Trial edits to a minibinder against a Vibrio glycosyltransferase

Target, a Vibrio glycosyltransferase (possibly one domain): MKKIFLTVGAQLPFDRLISFIDQSDFFNGDVITAQIGNSSYQPKNMIYKPFMNDKEYNSLLKESDVVISHAGMGTIIQCMELNKPLIVVPRRVEFNEHRNDHQLDTVKLFNENSSNGRLLRVCLEMGSIHDKVEELLANPNNYEIPKFDESSLVEFFNRRINS

Starting binder: NSSSFLFIDLIFKLRIMVLEMLKFISKKKKKSKITINDLFDDFAEEEVDKNKMDELIKENKKEFPNLSEEQAEILINRVVKQYLEYILKKQ

The two are predicted to dock like this:
Amino acid sequence: MKKIFLTVGAQLPFDRLISFIDQSDFFNGDVITAQIGNSSYQPKNMIYKPFMNDKEYNSLLKESDVVISHAGMGTIIQCMELNKPLIVVPRRVEFNEHRNDHQLDTVKLFNENSSNGRLLRVCLEMGSIHDKVEELLANPNNYEIPKFDESSLVEFFNRRINS
Amino acid sequence: NSSSFLFIDLIFKLRIMVLEMLKFISKKKKKSKITINDLFDDFAEEEVDKNKMDELIKENKKEFPNLSEEQAEILINRVVKQYLEYILKKQ
């Protein structure tokens, strides 16, 4: 039994992803909880709600074994900070899911051979989701955001804000 | 000395970016019912805001030239998100 957190953000529908996960036998016996935003599809095999506050969202993200998400950089960064296995699926203009392909540009930063790709997988096709979930859970390696250059910039920035 | 100027210029540009984010967020309804990640993602995905984020990434690469493109983008987005969280908490 796996705990899966599915999140598509608050504003834009992502029925293609939600329906794929909901209709997949691969997740039989697993617990799926979803933030579905303004999506029209009403899942039958998951616990879901349109909107969440930060407390609920953060609890679900921390408790999950894997997160499946639209390619939002905010969620990507948070999963990296928590060393949380993450599947990202970019919204596409082709499917009327976004006004532009910004999310596709976001996922181009993360290829399978990068050092931070061990906990993150990009799925350009729904059919690759199952294999990549298995890959992430079979050999989970920790990923931490590098801190050497970040600490200088973050420290300077925090000093300017707090003074 | 030119390194100090570039770093200070980057911080100034980050501050301006977050003020634009706050202006964007103030136009959004129901922000108490959505996450900071949702607000950040909505802002970062606007075409105009993408260009501003690309500028910040470029300036970050100038200040920290040993970062990969991936590292530079992650760092800038993380700093912008942290600043947004800080300002929203103070409200």

All structures and binding outcomes here were predicted computationally, and none was measured.

Trial 1. Asp41Met, Glu46Asn, Ile74Phe and Leu75Lys were made in the starting binder, the first reference (the best design so far). Asp41 had hydrogen-bonded to the backbone of target Met73 and Gly74, Glu46 had grazed target Arg99, and Ile74 and Leu75 had contacted target Met80, Phe110, Glu150 and Leu153. The edits shifted predicted binding very unfavorably. No reliable pose emerged, perhaps partly because methionine cannot replace aspartate's hydrogen bonds.

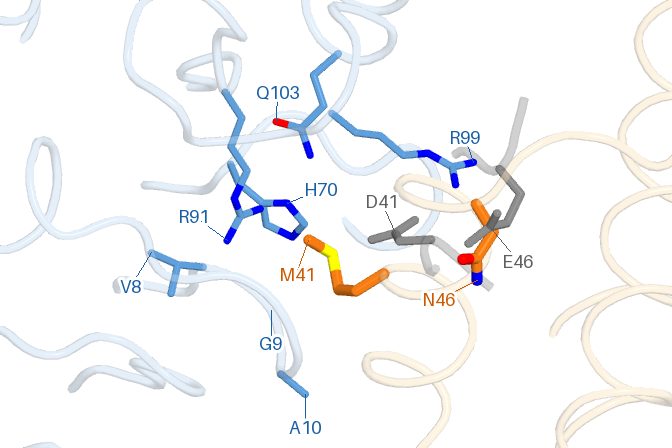
Asp41Met and Glu46Asn overlaid on the reference pose near target His70 and Arg99, with old side chains gray, new ones orange and target residues blue. Dashes in these pictures mark polar contacts in a single prediction; the discussion ignores those that don't recur across predictions.

Trial 2. Glu45Trp, Glu47Leu, Phe64Leu and Leu75Ile came next. Glu45 had hydrogen-bonded to target His98, Glu47 had lacked stable contacts, and Phe64 and Leu75 had touched target Leu153. With these applied, predicted binding went down sharply. The docking became uncertain; bulky tryptophan may have fitted poorly at a polar site.

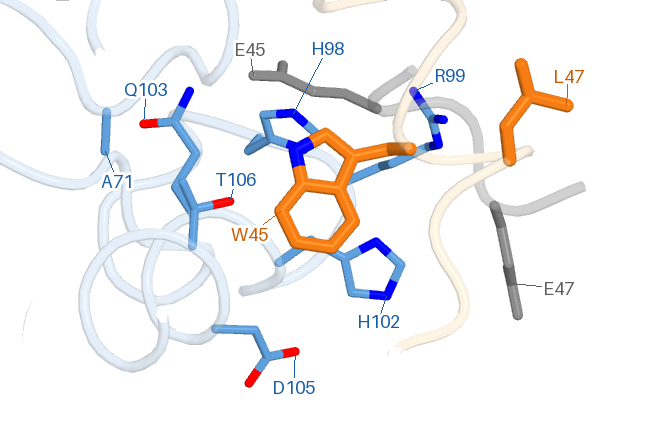
Glu45Trp and Glu47Leu near target His98, Arg99 and His102.

Trial 3. Phe40Gln and Lys81Ser changed two residues lying against target Gly74; Phe40 had also touched target Met73. The computed verdict was strongly unfavorable. No convincing complex formed, possibly because smaller, polar side chains left this surface uncovered.

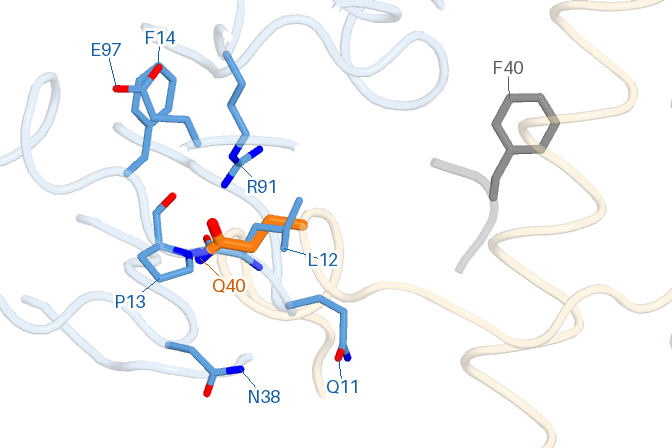
Phe40Gln overlaid on the reference pose near target Gln11, Leu12 and Phe14.

Trial 4. Phe64Asn and Arg78Tyr were tried together. Loop residue Phe64 had rested on target Leu153, and Arg78, in helix 4, had formed salt bridges with target Glu81 and Glu150. Binding held about steady, per the model, and the reference stayed. Asn64 lost contact, while Tyr78 lay against target Ile77, Glu81, Phe148 and Val154, perhaps substituting packing for charge pairing.

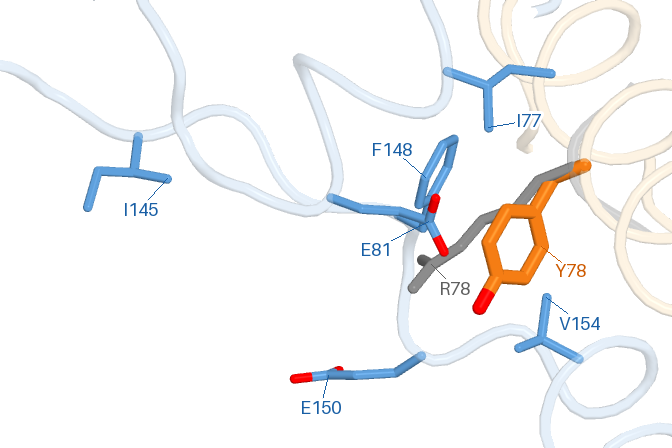
Arg78Tyr among target Ile77, Glu81, Phe148 and Val154.

Trial 5. The edits were Ile36His, Asn37Leu, Glu46Gln and Arg78Asp. Ile36 and Asn37 had hydrogen-bonded to target Asp54 and Gln78 respectively, Glu46 had skimmed target Arg99, and Arg78 had paired with two target glutamates. Carrying these edits, the binder was severely impaired in predicted binding. Its placement was unresolved; Asp78 plausibly repelled the glutamates, and leucine could not supply Asn37's hydrogen bond.

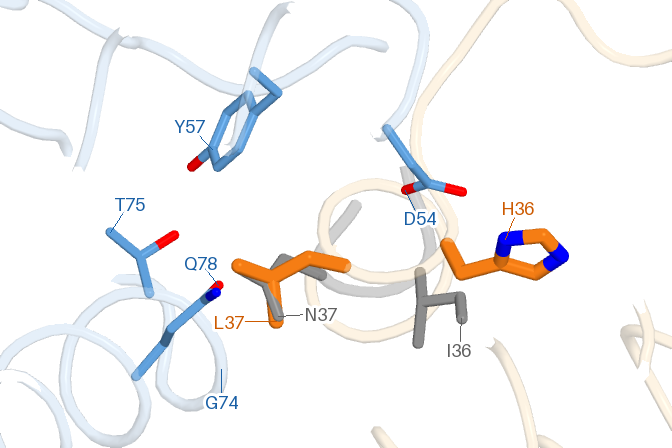
Asn37Leu and Ile36His near target Asp54, Tyr57 and Gln78.

Trial 6. Ala44Leu accompanied Arg78Tyr. Ala44, in helix 2, had hardly reached target His102, and Arg78 had held its salt bridges. In short, binding was predicted to improve, and this became the reference. Leu44 packed against target Met73, while Tyr78 touched target Ile77 and hydrogen-bonded to Glu81. Given trial 4, leucine's added nonpolar contact was the likelier contributor, though it was never tested alone.

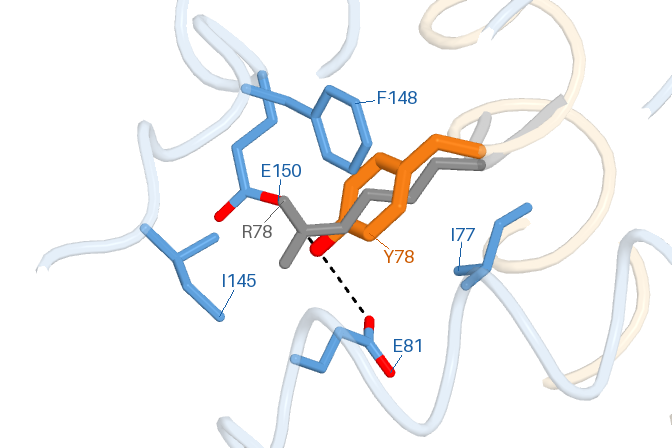
Arg78Tyr beside target Ile77, Glu81 and Glu150.

Trial 7. Phe40Met and Asp41Tyr altered neighbors that had engaged target Met73 and Gly74, through packing and hydrogen bonds respectively. Placed in the reference, they shifted modelled binding steeply downward. No dependable pose remained. Aspartate suits the exposed backbone amides at the start of a helix, and tyrosine may have crowded them.

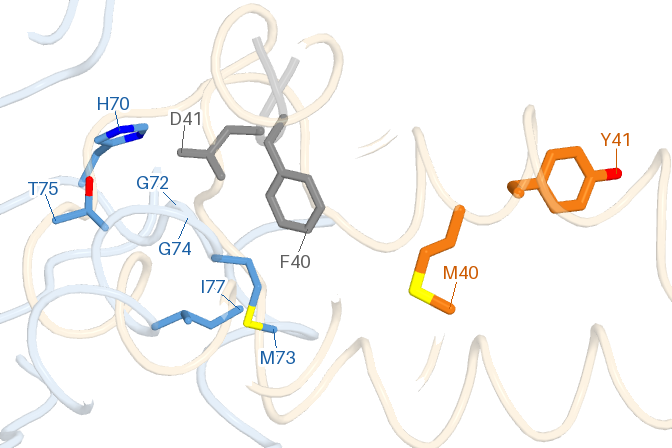
Asp41Tyr and Phe40Met overlaid on the reference pose near target Gly72, Met73 and Gly74.

Trial 8. Arg15Val was paired with Phe64Asn. Arg15, in helix 1, had brushed target Phe157 and Arg160, and Phe64 had contacted target Ser152 and Leu153. With both applied, predicted binding stayed roughly flat, and neither was kept. Val15 settled against target Phe157 while Asn64 largely withdrew, so the effects were either small or offsetting.

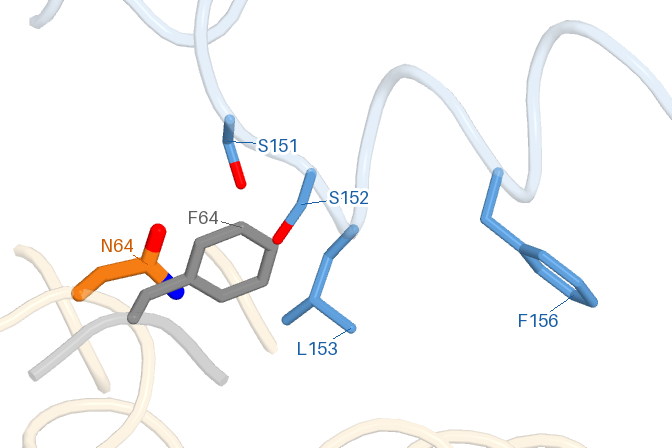
Phe64Asn near target Ser152, Leu153 and Phe156.

Trial 9. Glu73Asp and Tyr83Leu shortened helix 4 side chains that had touched target Leu109 and target Phe157 and Ile161, respectively. The predicted verdict was unfavorable. Asp73 kept its contact, but Leu83 only grazed target Ile161. Reduced packing may have mattered, although the contacts did not establish which edit was responsible.

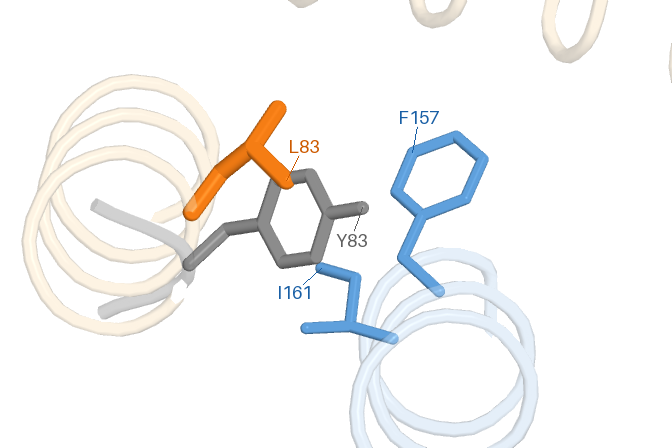
Tyr83Leu beside target Phe157 and Ile161.

Trial 10. Phe7Lys and Phe64Asn removed rings that had rested on target Phe156 and on target Ser152 and Leu153, respectively. Modelled binding held about level, leaving the reference in place. Lys7 still lay against target Phe156, presumably through its hydrocarbon stem, and Asn64 made no lasting contact. Neither ring appeared essential.

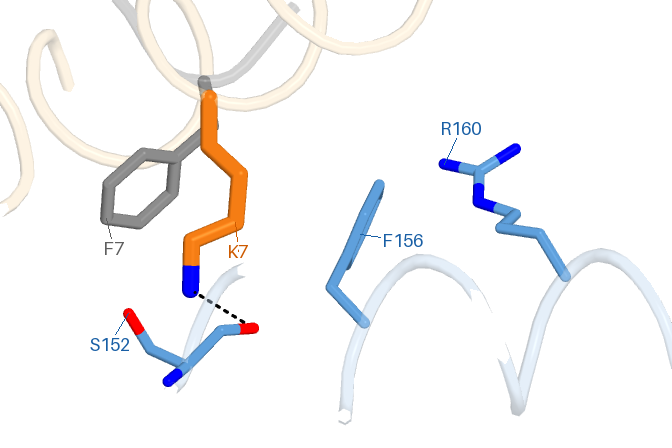
Phe7Lys near target Ser152, Phe156 and Arg160.

Trial 11. Ser4Phe, Leu10Val, Leu14Phe and Ile36His were combined. Ser4 and Leu10 had lacked stable contacts, Leu14 had skimmed target Phe157, and Ile36 had bonded through its backbone to target Asp54. This binder was greatly impaired in predicted binding. His36 preserved that bond, but the pose moved and Leu44 left target Met73. Repacking around helix 1 may have displaced the binder.

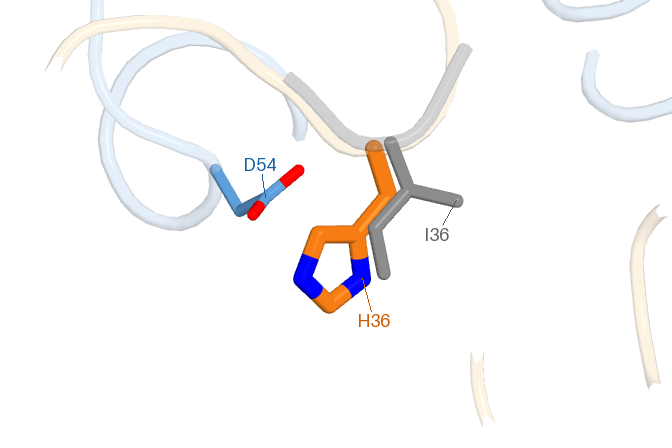
Ile36His beside target Asp54.

Trial 12. The edits were Thr35Ser, Phe64Asn, Tyr78Arg and Tyr83Lys. Thr35 had touched target Asp54 and Tyr57; the three rings had contacted partners including target Leu153, Glu81 and Phe157, respectively. In brief, little change in binding was predicted, and the reference stood. In a shifted pose, Ser35 made a backbone bond with target Met52, Arg78 recovered its salt bridges, and Lys83 hydrogen-bonded to target Asn162. Polar contacts perhaps compensated for lost rings.

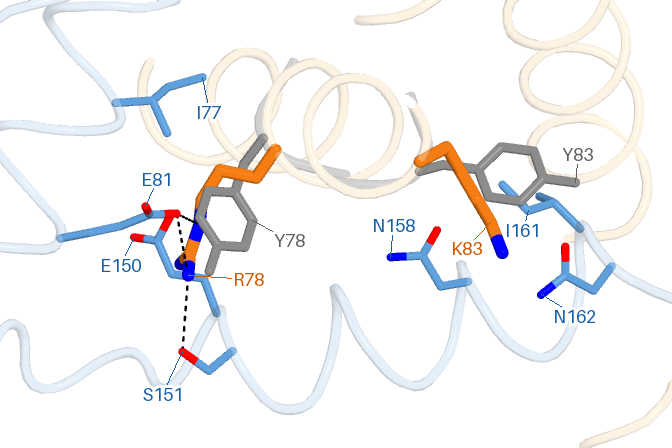
Tyr78Arg and Tyr83Lys near target Glu81, Glu150 and Asn162.

Trial 13. Asp42Leu and Glu46Arg replaced two helix 2 acids. Asp42 had grazed target Gln11, and Glu46 had lacked a steady partner. In the reference, these edits shifted computed binding very unfavorably. No trustworthy pose was found. The sparse original contacts did not explain this, though added positive charge near target Arg99 might have contributed.

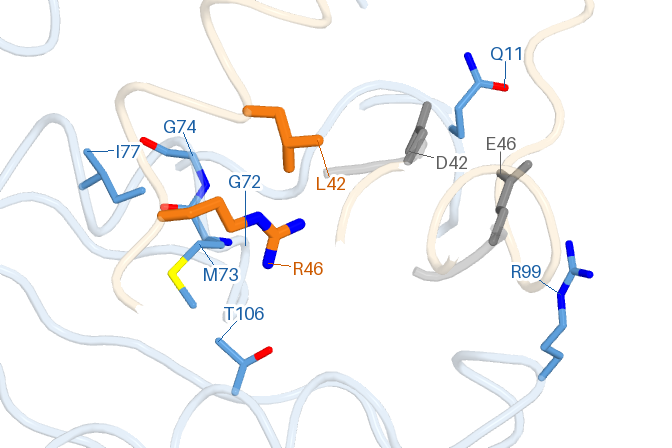
Asp42Leu and Glu46Arg overlaid on the reference pose near target Gln11 and Arg99.

Trial 14. Leu10Ser, Glu45Phe, Glu46Arg and Tyr83Trp followed. Leu10 and Glu46 had lacked stable contacts, Glu45 had hydrogen-bonded to target His98 and Gln103, and Tyr83 had covered target Phe157 and Ile161. With these applied, predicted binding fell far. Trp83 kept both partners, while Phe45 touched target His98, Asn100 and His102 without hydrogen bonding, suggesting that packing was insufficient there.

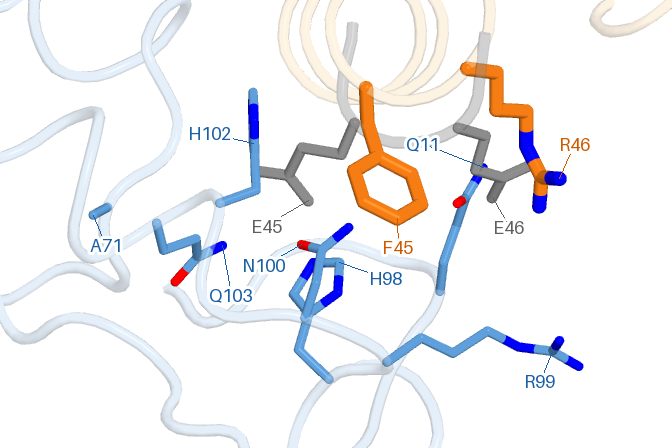
Glu45Phe and Glu46Arg near target His98, Arg99 and Gln103.

Trial 15. Arg15Val, Thr35Asn, Glu45Asp and Glu73Leu were combined. Arg15 had brushed target Phe157, Thr35 had touched target Asp54 and Tyr57, Glu45 had bonded to target His98 and Gln103, and Glu73 had contacted target Leu109. The computed verdict was favorable, making this the reference. Val15 met target Phe157, and Leu73 spanned target Met73, Leu109 and Phe110. Asn35 hydrogen-bonded to target Gln35 and the Met52 backbone, while Asp45 bonded to target His98, Arg99, His102 and Gln103. Shorter aspartate perhaps let the backbone approach, and leucine suited its nonpolar surroundings, but no edit was isolated.

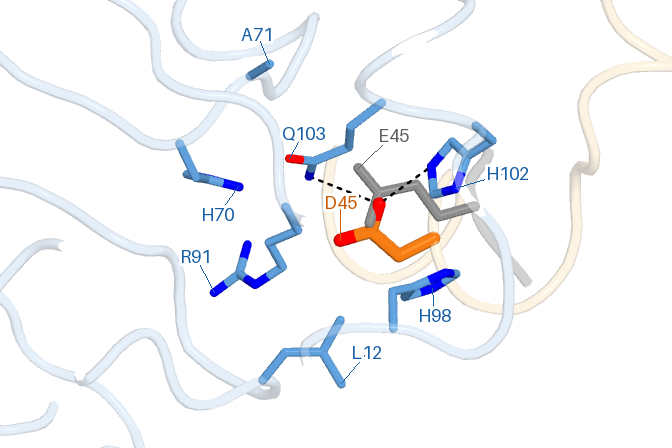
Glu45Asp among target Leu12, His98, His102 and Gln103.

Trial 16. Ile34Leu and Asn37Ser were tried. Ile34 had touched target Ala10, and Asn37 had contacted target Tyr57 and Gly74 while bonding to Gln78. Binding dropped steeply, per the model. Leu34 additionally reached target Phe51, and Ser37 retained the Gln78 bond, but Asn35 and Asp45 lost hydrogen bonds. The smaller serine may have unsettled helix 2.

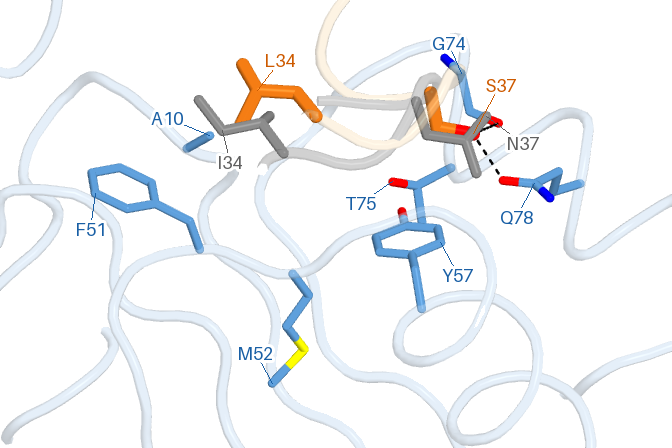
Asn37Ser and Ile34Leu near target Ala10, Phe51, Tyr57 and Gln78.

Trial 17. Ile11Val accompanied Ile34Leu. Ile11 had contacted target Leu153, Phe156 and Phe157, and Ile34 had touched target Ala10. Carrying both, the binder was essentially unchanged in predicted binding, so the reference remained. Val11 kept only target Phe156, and Leu34 again reached target Phe51. This tolerance pointed toward Asn37Ser as the liability in trial 16.

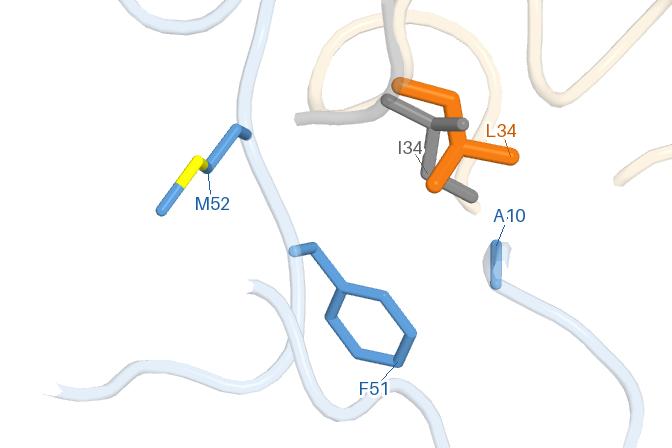
Ile34Leu beside target Ala10, Phe51 and Met52.

Trial 18. The edits were Asp42Glu, Asp45Glu, Lys50Leu and Tyr78Lys. Asp42 had grazed target Ala10 and Gln11, Asp45 had held its hydrogen-bond network, Lys50 had touched target Asp105, and Tyr78 had contacted target Ile77 and Glu81. In short, weaker binding was predicted. Glu42 packed against target Gln11, Leu50 met target His102, and Lys78 paired with target Glu150. Glu45 bonded only to target His98, again suggesting that side-chain length mattered there.

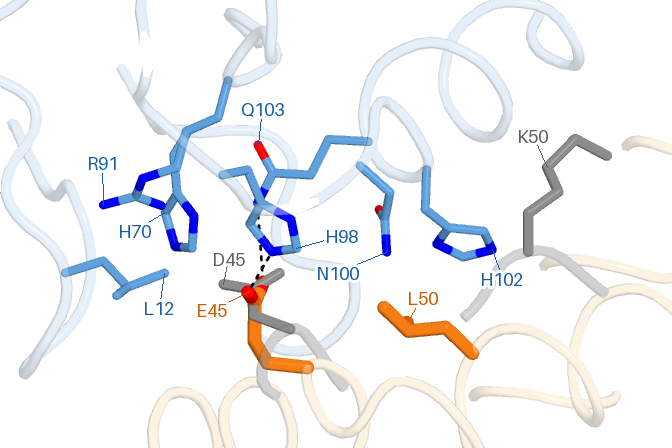
Asp45Glu and Lys50Leu near target His98, His102 and Gln103.

The best design came from trial 15 and carried Arg15Val, Thr35Asn, Ala44Leu, Glu45Asp, Glu73Leu and Arg78Tyr. It was predicted to bind far better than the starting binder, with a confidently modelled interface.

Final binder: NSSSFLFIDLIFKLVIMVLEMLKFISKKKKKSKININDLFDDFLDEEVDKNKMDELIKENKKEFPNLSEEQALILINYVVKQYLEYILKKQ

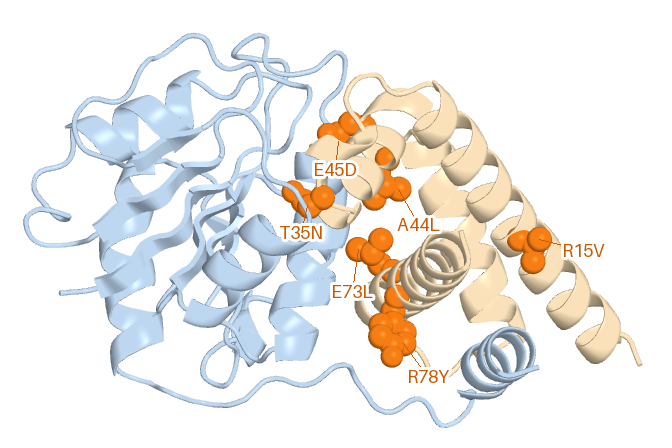
The final complex, with the target pale blue, the binder pale orange and side chains that differ from the start as orange spheres.

For this target, the predictions favored short polar side chains in and beside binder helix 2: Asn35 at target Gln35 and Met52, Asn37 at target Gln78, Asp41 at the backbone of target Met73 and Gly74, and Asp45 at target His98, His102 and Gln103. They favored nonpolar Phe40, Leu44 and Leu73 around target Met73, with helix 1 and Tyr83 covering target Phe157. Binder position 78 accepted tyrosine or arginine, and positions 7 and 64 tolerated losing their rings.

The predictions argued against replacing Phe40 or Asp41, shrinking Asn37, and placing aromatics at binder position 45, arginine at 46 or aspartate at 78. Each of these came with other edits, so their individual costs remained inferences.